This tutorial concerns binders for monoacylglycerol lipase from a Planctomycetota bacterium.

Target sequence: MTATTQRLERSDAPTLFLRQWPLANPRGRLVLVHGFGEHSGRYDHVAAALNAAGFSVHACDLRGHGESGGTRVFIERFDDYLDDVASLVAEVEATTGDQPAFLLGHSMGGQIAALYALQGQPPLVGVILSSPAMGFAVHVPAWKAAAGRFFSRFIPKLTLPSGLDRGLLSHDPRVKEELDADPLAELGATARWYTECLGAQEAALAQAPDLSLPLLSLVSGADEITDAAATRRFHEAAGSADKSWIEYEDMYHEIFNELDRQRVLADLCAWLGDQLDKAAQ

Starting binder, the first current lead: MTKEQRRLRPILKIYSRLIRNRKQFLQELKDDKGLSDEERAAQIADYNLIVSQLKKYVAEHSEEFANL

This is the structural model for those sequences.
């Protein structure tokens, strides 16, 4: 299915760019949240696999990403991203009905998805976390962390390189090549973004026992971008009675873009089908 | 002092301190035996970038800083 796009104007927030892969009679709906420095346009193949399995797919470019408005990679508070997801969900409900959806987030988008689900938002069928940014894998020296806190307060939009090595995203060299050529992708981040993401990691872990929805964690086993141990702590602390952990031992961070991505997509679609079968009972 | 002056004074102060203390910072990194050469180079690059970004910020807001 070819994506449809639109711009969603908002009175008190940046314009959102929406990208959707609708189906006439879907088995279910999936809201997809992209990660840091990317955008919804990188998920056509994920959406195609989901469409083939009977799921409509609904995404946006988060504020400061892709074709959405706002300062690049900037949030005033982490709740700004939760508001972006809420705006997307409201638009999907207005145009396709108010049936519950699955929520999938990759990397930073996984952090967003977890916190959105924890806020008692519109009913969700389940939550899927793809290499979620529950912790960062790199150590930040104390002086740099202190500088980050200072700039977050006094020059919050100050932009610094993230240090992201795009060669560590996938074993497929085209992933780095395509991102390096993509004018909508970002390698920098604001100081406020960084400190807000750190606070959200702590908040997600603290609130994990309150998560009661079915949970699927899809985890890269060779992730050098996010801290898989932090993801395991969140997953184990989650209050969900139905939670599944699938670890892809040799995959880098972007499991949907790895060489063996078809296996990841098959595992995702199988889990989604199982959840619909359970909900029907 | 205005709210804007209250915000800008710490920025100018930290910028001045970073410039003044550059030699000491570099010496502390040289003396830190726990750092690999790669880690040391990365911290030096980050420090220099931060100073460069502050210099740009102060220059872009020069009228506001002149009124302090």
């Amino acid at each position: 299915m070819t994506a449809t796009t639109q711009r969603l104007e908002r009175s008190d927030a940046p314009t959102l760019f929406l990208r959707q892969w609708p189906l006439a009679n879907p088995r279910g709906r999936l809201v997809l949240v992209h990660g840091f420095g990317e955008h919804s346009g990188r998920y056509d193949h994920v959406a195609a696999a989901l469409n083939a399995a009977g799921f409509s797919v609904h995404a946006c470019d988060l504020r400061g990403h892709g074709e959405s408005g706002g300062t690049r990679v900037f949030i005033e508070r982490f709740d700004d991203y939760l508001d972006d997801v809420a705006s997307l969900v409201a638009e999907v409900e207005a145009t396709t009905g108010d049936q519950p959806a699955f929520l999938l987030g990759h990397s930073m988008g996984g952090q967003i998805a977890a916190l959105y689900a924890l806020q008692g938002q519109p009913p969700l069928v389940g939550v899927i976390l793809s290499s979620p940014a529950m912790g960062f894998a790199v150590h930040v020296p104390a002086w740099k962390a202190a500088a980050g806190r200072f700039f977050s307060r006094f020059i919050p939009k100050l932009t610094l390189p993230s240090g992201l090595d795009r060669g560590l995203l996938s074993h497929d060299p085209r992933v780095k090549e395509e991102l390096d050529a993509d004018p909508l992708a970002e390698l920098g981040a604001t100081a406020r973004w960084y400190t807000e993401c750190l606070g959200a990691q702590e908040a997600a872990l603290a609130q994990a026992p309150d998560l009661s929805l079915p949970l699927l964690s899809l985890v890269s086993g060779a992730d050098e971008i996010t801290d898989a141990a932090a993801t395991r702590r969140f997953h184990e602390a989650a209050g969900s009675a139905d939670k599944s952990w699938i670890e892809y031992e040799d995959m880098y961070h972007e499991i949907f873009n790895e060489l063996d991505r078809q296996r990841v997509l098959a595992d995702l679609c199988a889990w989604l089908g199982d959840q619909l079968d359970k909900a029907a009972q | 002092m205005t709210k804007e002056q209250r915000r800008l004074r710490p920025i100018l102060k930290i910028y001045s301190r970073l410039i003044r203390n550059r030699k000491q910072f570099l010496q502390e990194l040289k003396d830190d035996k726990g750092l690999s050469d790669e880690e040391r180079a990365a911290q030096i690059a980050d420090y220099n970038l931060i100073v460069s970004q502050l210099k740009k910020y102060v220059a872009e807001h020069s009228e506001e800083f002149a009124n302090l």

Every structure and every outcome below is computed by a model, and none has been measured in an experiment.

What happens when three positions on the starting binder change together: Pro10→Ile on helix 1, with Gln43→Phe and Leu49→Val on helix 2?

Prediction: the candidate falls far behind, and the current lead stays. In the lead, Pro10 rests on the target's Phe150 and Phe154, Gln43 touches Pro141 and Trp143 and hydrogen-bonds to Trp143, and Leu49 covers Leu160 and Pro161. The model finds no dependable placement for the new version. One likely factor is that Phe43 cannot replace the side-chain hydrogen bond of Gln43.

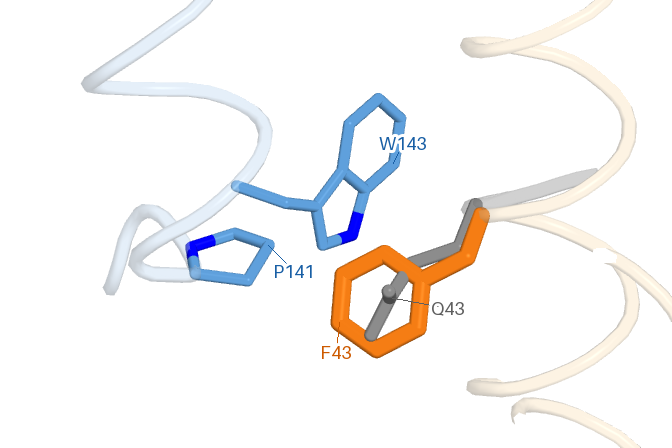
Close-up of Gln43→Phe near the target's Pro141 and Trp143, with the old side chain gray, the new one orange and the target's residues blue. These views use one predicted model apiece and draw its polar contacts as dashes; the discussion ignores those that don't recur across predictions.

Next come Phe25→Ile on helix 1, and Ile50→Val and Tyr57→Trp on helix 2. How does this candidate compare with the same lead?

Prediction: binding is badly impaired, so nothing is carried forward. Phe25 had lain against the target's Trp143, Ile50 against Trp143, Phe151 and Leu160, and Tyr57 against Ile155. No reliable pose replaces them. Ile25 gives up an aromatic ring facing a tryptophan, which may matter, though the three mutations cannot be separated.

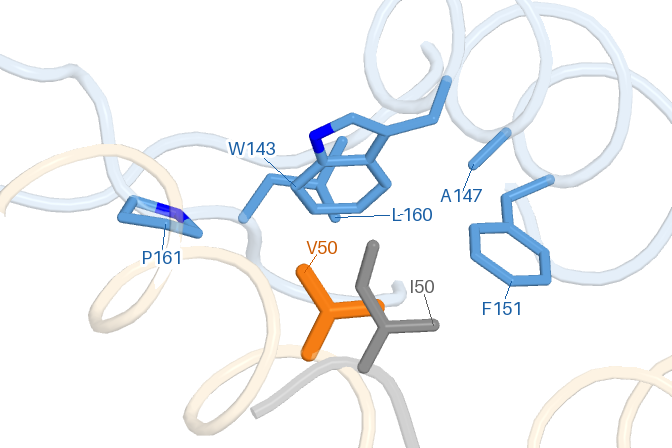
Close-up of Ile50→Val near the target's Trp143, Ala147, Phe151, Leu160 and Pro161.

Would a smaller pair suit the lead: Phe25→Val on helix 1 and Gln43→Asn on helix 2?

Prediction: the modelled interaction gets much weaker, and the lead is unchanged. Both original residues meet the target's Trp143, and Gln43 also touches Pro141. Asn43 keeps the amide but is shorter, while Val25 loses the ring. Reduced reach towards Trp143 is a reasonable inference, but without a trustworthy pose it stays one.

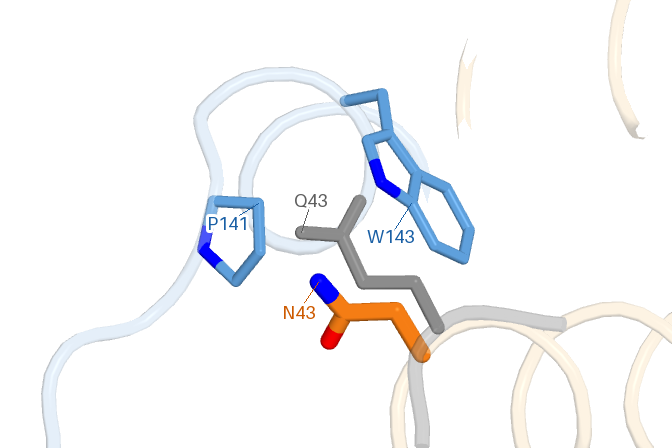
Close-up of Gln43→Asn near the target's Pro141 and Trp143.

Now consider two helix 2 mutations, Tyr47→Met and Leu54→Lys. Does the lead gain or lose?

Prediction: it loses heavily, and both mutations are dropped. Tyr47 sits against the target's Trp143 and Leu54 against Phe151; the new side chains have no settled position. Lys54 would bring a positive charge to a greasy contact, a plausible source of trouble.

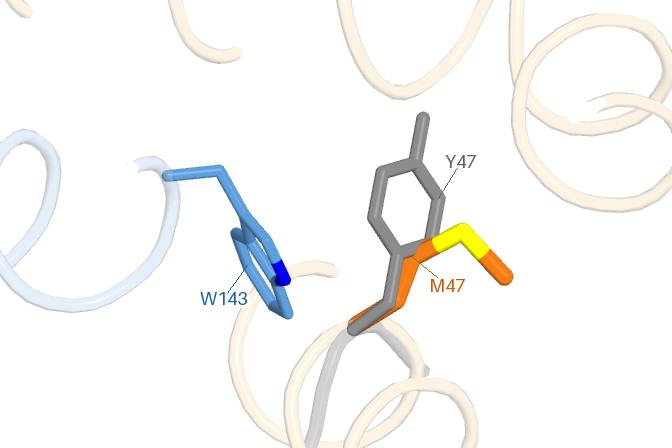
Close-up of Tyr47→Met near the target's Trp143, with the variant laid onto the earlier design's pose.

What if Arg7→Ile and Phe25→Leu on helix 1 are joined by Tyr57→Lys on helix 2?

Prediction: this candidate comes out far behind, leaving the lead in place. Arg7 had used its side chain to hydrogen-bond to the backbone of the target's Phe154, Phe25 had touched Trp143, and Tyr57 had touched Ile155. The model cannot place the variant with confidence. Isoleucine's side chain cannot form a hydrogen bond, so that link at least would be expected to go.

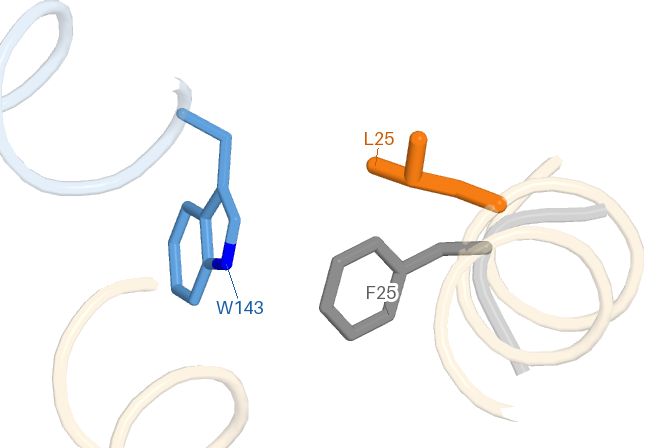
Close-up of Phe25→Leu near the target's Trp143, with the variant laid onto the earlier design's pose.

Ile11→Leu and Ile14→Leu are gentle swaps on helix 1; Gln43→Lys on helix 2 adds a charge. Where does the trio land?

Prediction: binding is impaired, though less severely than in the candidates so far, and the lead holds. The binder shifts on the target. Leu11 now meets Phe150 instead of Phe154 and Ile155, while Leu14 leaves Phe150 for Ala146 and Ala147. Lys43 has no steady contact, Pro10 loses both phenylalanines, and Asp46 no longer touches Trp143. Leu8, Leu18 and Ile50 gain contacts with Phe154, Trp143 and Lys144 respectively, apparently without making up the difference.

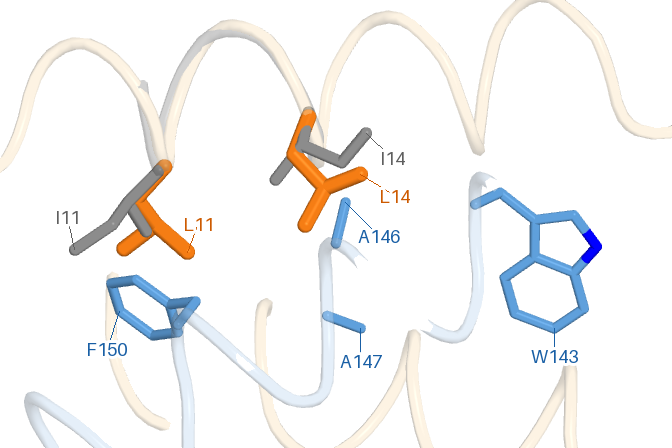
Close-up of Ile14→Leu and Ile11→Leu near the target's Trp143, Ala146, Ala147 and Phe150, with the old binder laid onto the new pose.

Three mutations now cluster near the start of helix 1: Arg7→Ile, Pro10→Ile and Ile11→Asn. What does the model make of them?

Prediction: the interaction becomes far weaker, and the lead survives intact. Arg7's hydrogen bond to Phe154, Pro10's contacts with Phe150 and Phe154, and Ile11's contacts with Phe154 and Ile155 all lack a confident successor. Asn11 puts a polar group where a greasy one had been, which probably suits these target residues poorly.

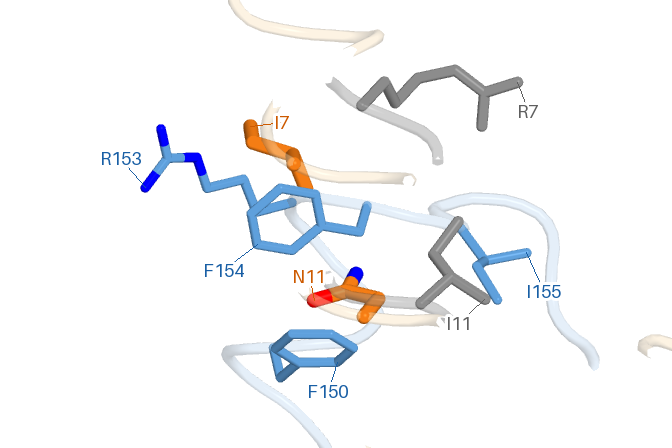
Close-up of Ile11→Asn and Arg7→Ile near the target's Phe150, Arg153, Phe154 and Ile155, with the variant laid onto the earlier design's pose.

Can larger or greasier side chains do the job, with Pro10→Trp on helix 1 and Gln43→Ile on helix 2?

Prediction: the candidate is much worse than the lead, which does not change. Pro10's contacts with the target's Phe150 and Phe154, and Gln43's with Pro141 and Trp143, have no dependable replacement. Trp10 is far bulkier than proline, so crowding is possible, but the pair cannot be untangled.

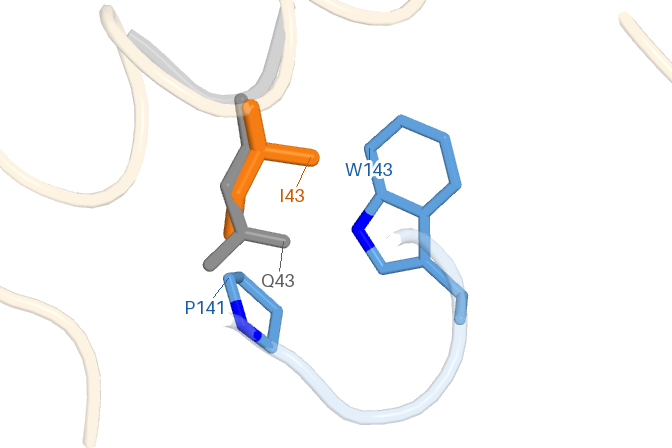
Close-up of Gln43→Ile near the target's Pro141 and Trp143, with the variant laid onto the earlier design's pose.

Pro10→Lys on helix 1 and Tyr57→Arg on helix 2 each introduce a positive charge. Does the target accept them?

Prediction: binding is impaired by a wide margin, and neither mutation is kept. The originals touch Phe150 and Phe154 (Pro10) and Ile155 (Tyr57), all greasy target residues. Charged side chains are generally costly to bury against such neighbours, which may be why no firm pose emerges.

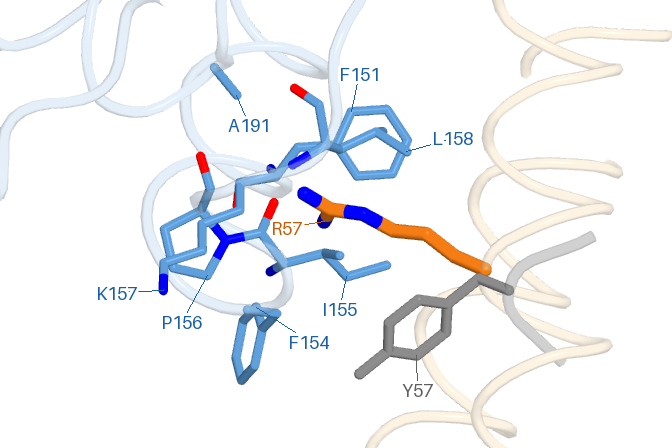
Close-up of Tyr57→Arg near the target's Phe151, Phe154, Ile155, Pro156, Lys157, Leu158 and Ala191, with the variant laid onto the earlier design's pose.

Tyr15→Phe on helix 1 is tested with Gln43→Lys and Gln53→Glu on helix 2. What is the verdict?

Prediction: far behind again, so the lead remains. Tyr15 has no steady target contact to lose, whereas Gln43 holds Pro141 and Trp143 and Gln53 touches Leu158. Glu53 places a negative charge near that leucine, a possible penalty, but the absence of a reliable pose prevents any finer reading.

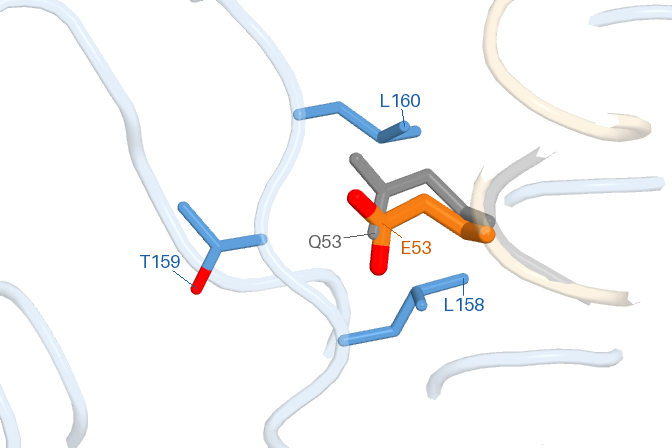
Close-up of Gln53→Glu near the target's Leu158, Thr159 and Leu160, with the variant laid onto the earlier design's pose.

All three mutations in the next candidate lie on helix 1: Pro10→Ala, Ile14→Phe and Phe25→His. How do they fare together?

Prediction: the candidate comes out ahead and becomes the current lead, carrying Ala10, Phe14 and His25. Ala10 keeps the contacts with Phe150 and Phe154, and His25 stays against Trp143. Phe14 reaches Ala147 and Phe151 as well as Phe150, where Ile14 had met only Phe150. Arg7 also gains contact with Phe154 and Ile11 with Phe150, while Ile50 loses Leu160 and Gln53 loses Leu158. The larger aromatic side chain at 14 probably helps, though the mutations were not tested apart.

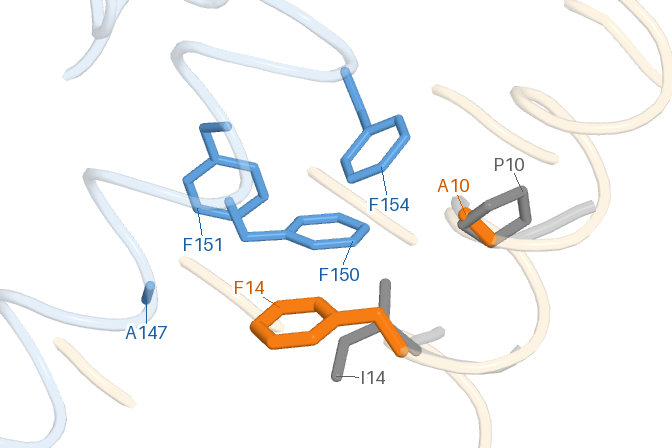
Close-up of Pro10→Ala and Ile14→Phe near the target's Ala147, Phe150, Phe151 and Phe154.

From this new lead, what do Lys13→Phe on helix 1 and Leu54→Ala on helix 2 do?

Prediction: they impair binding severely, and both are discarded. Neither Lys13 nor Phe13 has a steady target contact, but Ala54 loses Leu54's hold on Phe151, as its smaller size would suggest. Gln43 also loses its hydrogen bond to Trp143, and Asp46 its packing against Trp143 and Lys144. New contacts from Tyr15 to Phe151, Leu29 to Pro141 and Asp32 to His139 do not rescue the candidate.

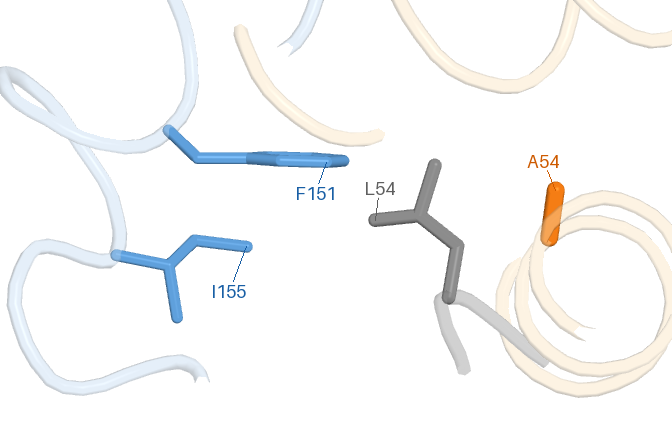
Close-up of Leu54→Ala near the target's Phe151 and Ile155.

Suppose helix 1 takes Arg7→Met, Ala10→Ser and Phe14→Tyr. Better or worse than the lead?

Prediction: worse, by a plain but not extreme margin, so the lead stands. Met7 still touches Phe154 but loses the hydrogen bond to its backbone. Ser10 keeps Phe154 and loses Phe150; Tyr14 keeps Ala147 and Phe150 and loses Phe151. Gln53 regains Leu158. Added polarity at 10 and 14 may fit this greasy patch less well.

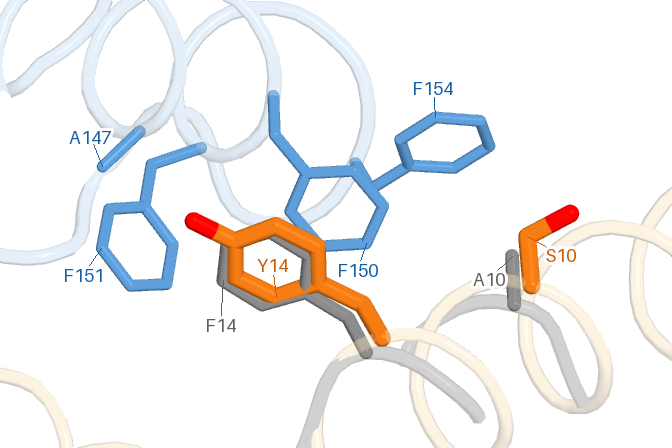
Close-up of Phe14→Tyr and Ala10→Ser near the target's Ala147, Phe150, Phe151 and Phe154.

Three neighbouring helix 2 positions change next: Tyr47→Arg, Leu49→Ser and Ile50→Phe. Can the lead absorb them?

Prediction: no, the modelled interaction weakens greatly and the lead is kept. Tyr47 had touched Trp143, Leu49 had covered Leu160 and Pro161, and Ile50 had met Trp143 and Phe151. No trustworthy pose shows what follows. Ser49 is small and polar, so it would be expected to cover those two greasy residues less well.

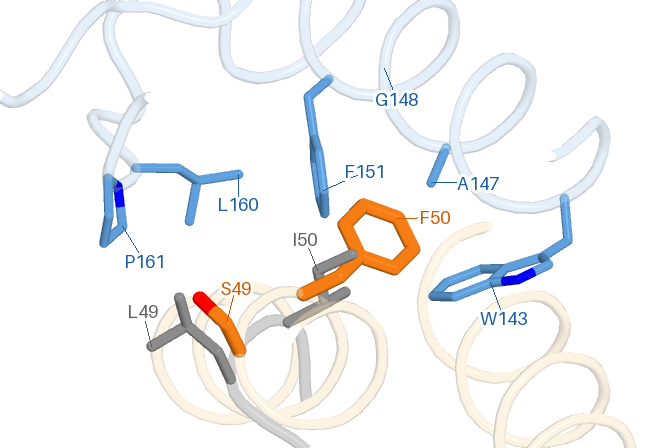
Close-up of Ile50→Phe and Leu49→Ser near the target's Trp143, Ala147, Gly148, Phe151, Leu160 and Pro161, with the variant laid onto the earlier design's pose.

His25→Phe restores the starting residue on helix 1, while Tyr47→His alters helix 2. Where does this pair leave the lead?

Prediction: binding improves, and Phe25 and His47 enter the current lead. Both positions touch Trp143 before and after, so the listed contacts do not explain the gain. Nor can it be assigned to one mutation.

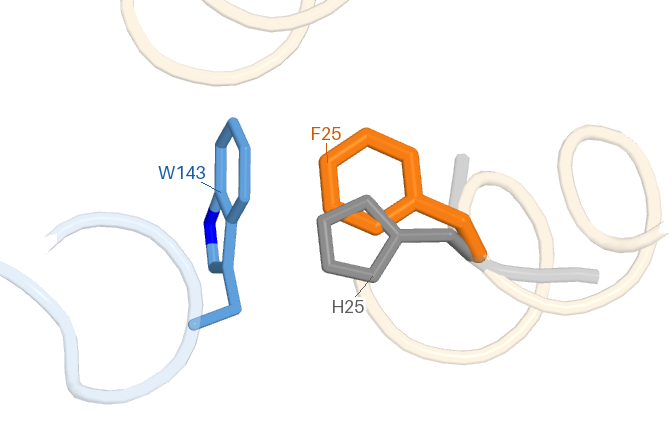
Close-up of His25→Phe near the target's Trp143.

Would Phe14→Ile and Arg17→Phe, both on helix 1, take the lead further?

Prediction: they set it back sharply, and neither is retained. Ile14 keeps Phe150 but loses Ala147 and Phe151, consistent with its smaller side chain. Position 17 has no steady target contact either way. His47 loses Trp143, while Ile50 gains Leu160.

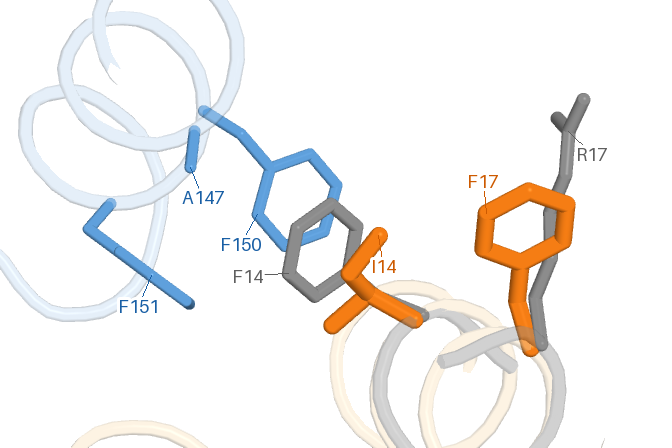
Close-up of Phe14→Ile and Arg17→Phe near the target's Ala147, Phe150 and Phe151.

Finally, Lys13→Phe and Arg17→Phe swap two charged helix 1 residues for aromatic ones. What changes?

Prediction: the candidate comes out behind, and the lead is unchanged. Neither position has a steady target contact before or after, so the interface offers no explanation for the loss.

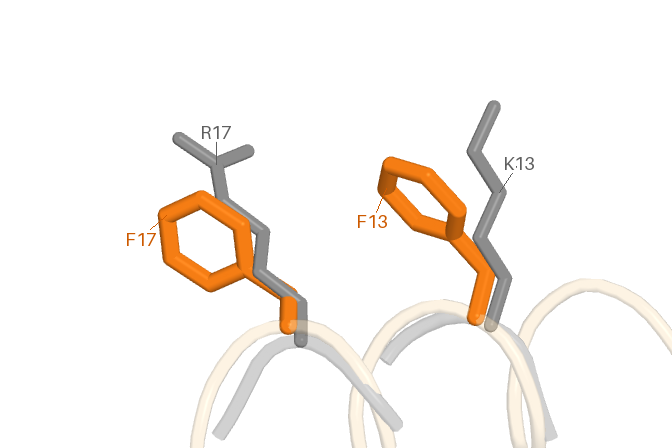
Close-up of Lys13→Phe and Arg17→Phe, with no target residue close enough to be drawn.

The overall best is therefore the lead carrying Ala10, Phe14 and His47, with Phe25 as at the start. It is predicted to bind far better than the starting design.

Final sequence: MTKEQRRLRAILKFYSRLIRNRKQFLQELKDDKGLSDEERAAQIADHNLIVSQLKKYVAEHSEEFANL

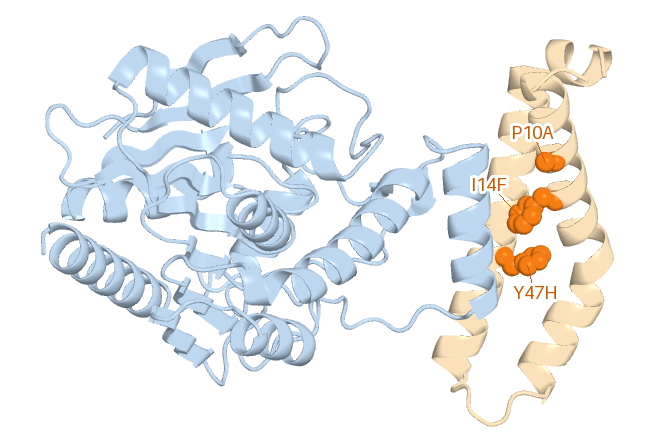
The whole final complex, with the target pale blue, the binder pale orange and the side chains that differ from the start shown as orange spheres.

What does this target want from a binder? The predictions favor a largely greasy, aromatic surface with a few well-placed polar links. On helix 1, they favor a small residue at 10, where alanine keeps both phenylalanine contacts, and phenylalanine at 14, which reaches Ala147, Phe150 and Phe151. An aromatic residue at 25 suits Trp143: isoleucine, valine and leucine appear only in losing candidates. Arg7 is worth keeping for its hydrogen bond to Phe154's backbone.

On helix 2, they favor Gln43, which both touches Pro141 and hydrogen-bonds to Trp143; every replacement tried there loses. Asp46, never mutated, forms a salt bridge with the target's Lys144. Histidine at 47 belongs to the best design, and Leu49, Ile50, Leu54 and Tyr57 supply greasy or aromatic contact that no tested substitute improves on.

The predictions advise against positive charge at 10, 43, 47, 54 or 57, and against phenylalanine at 13 or 17, even though those two positions make no steady contact. Since every candidate combined mutations, these are patterns to test one position at a time, not settled rules.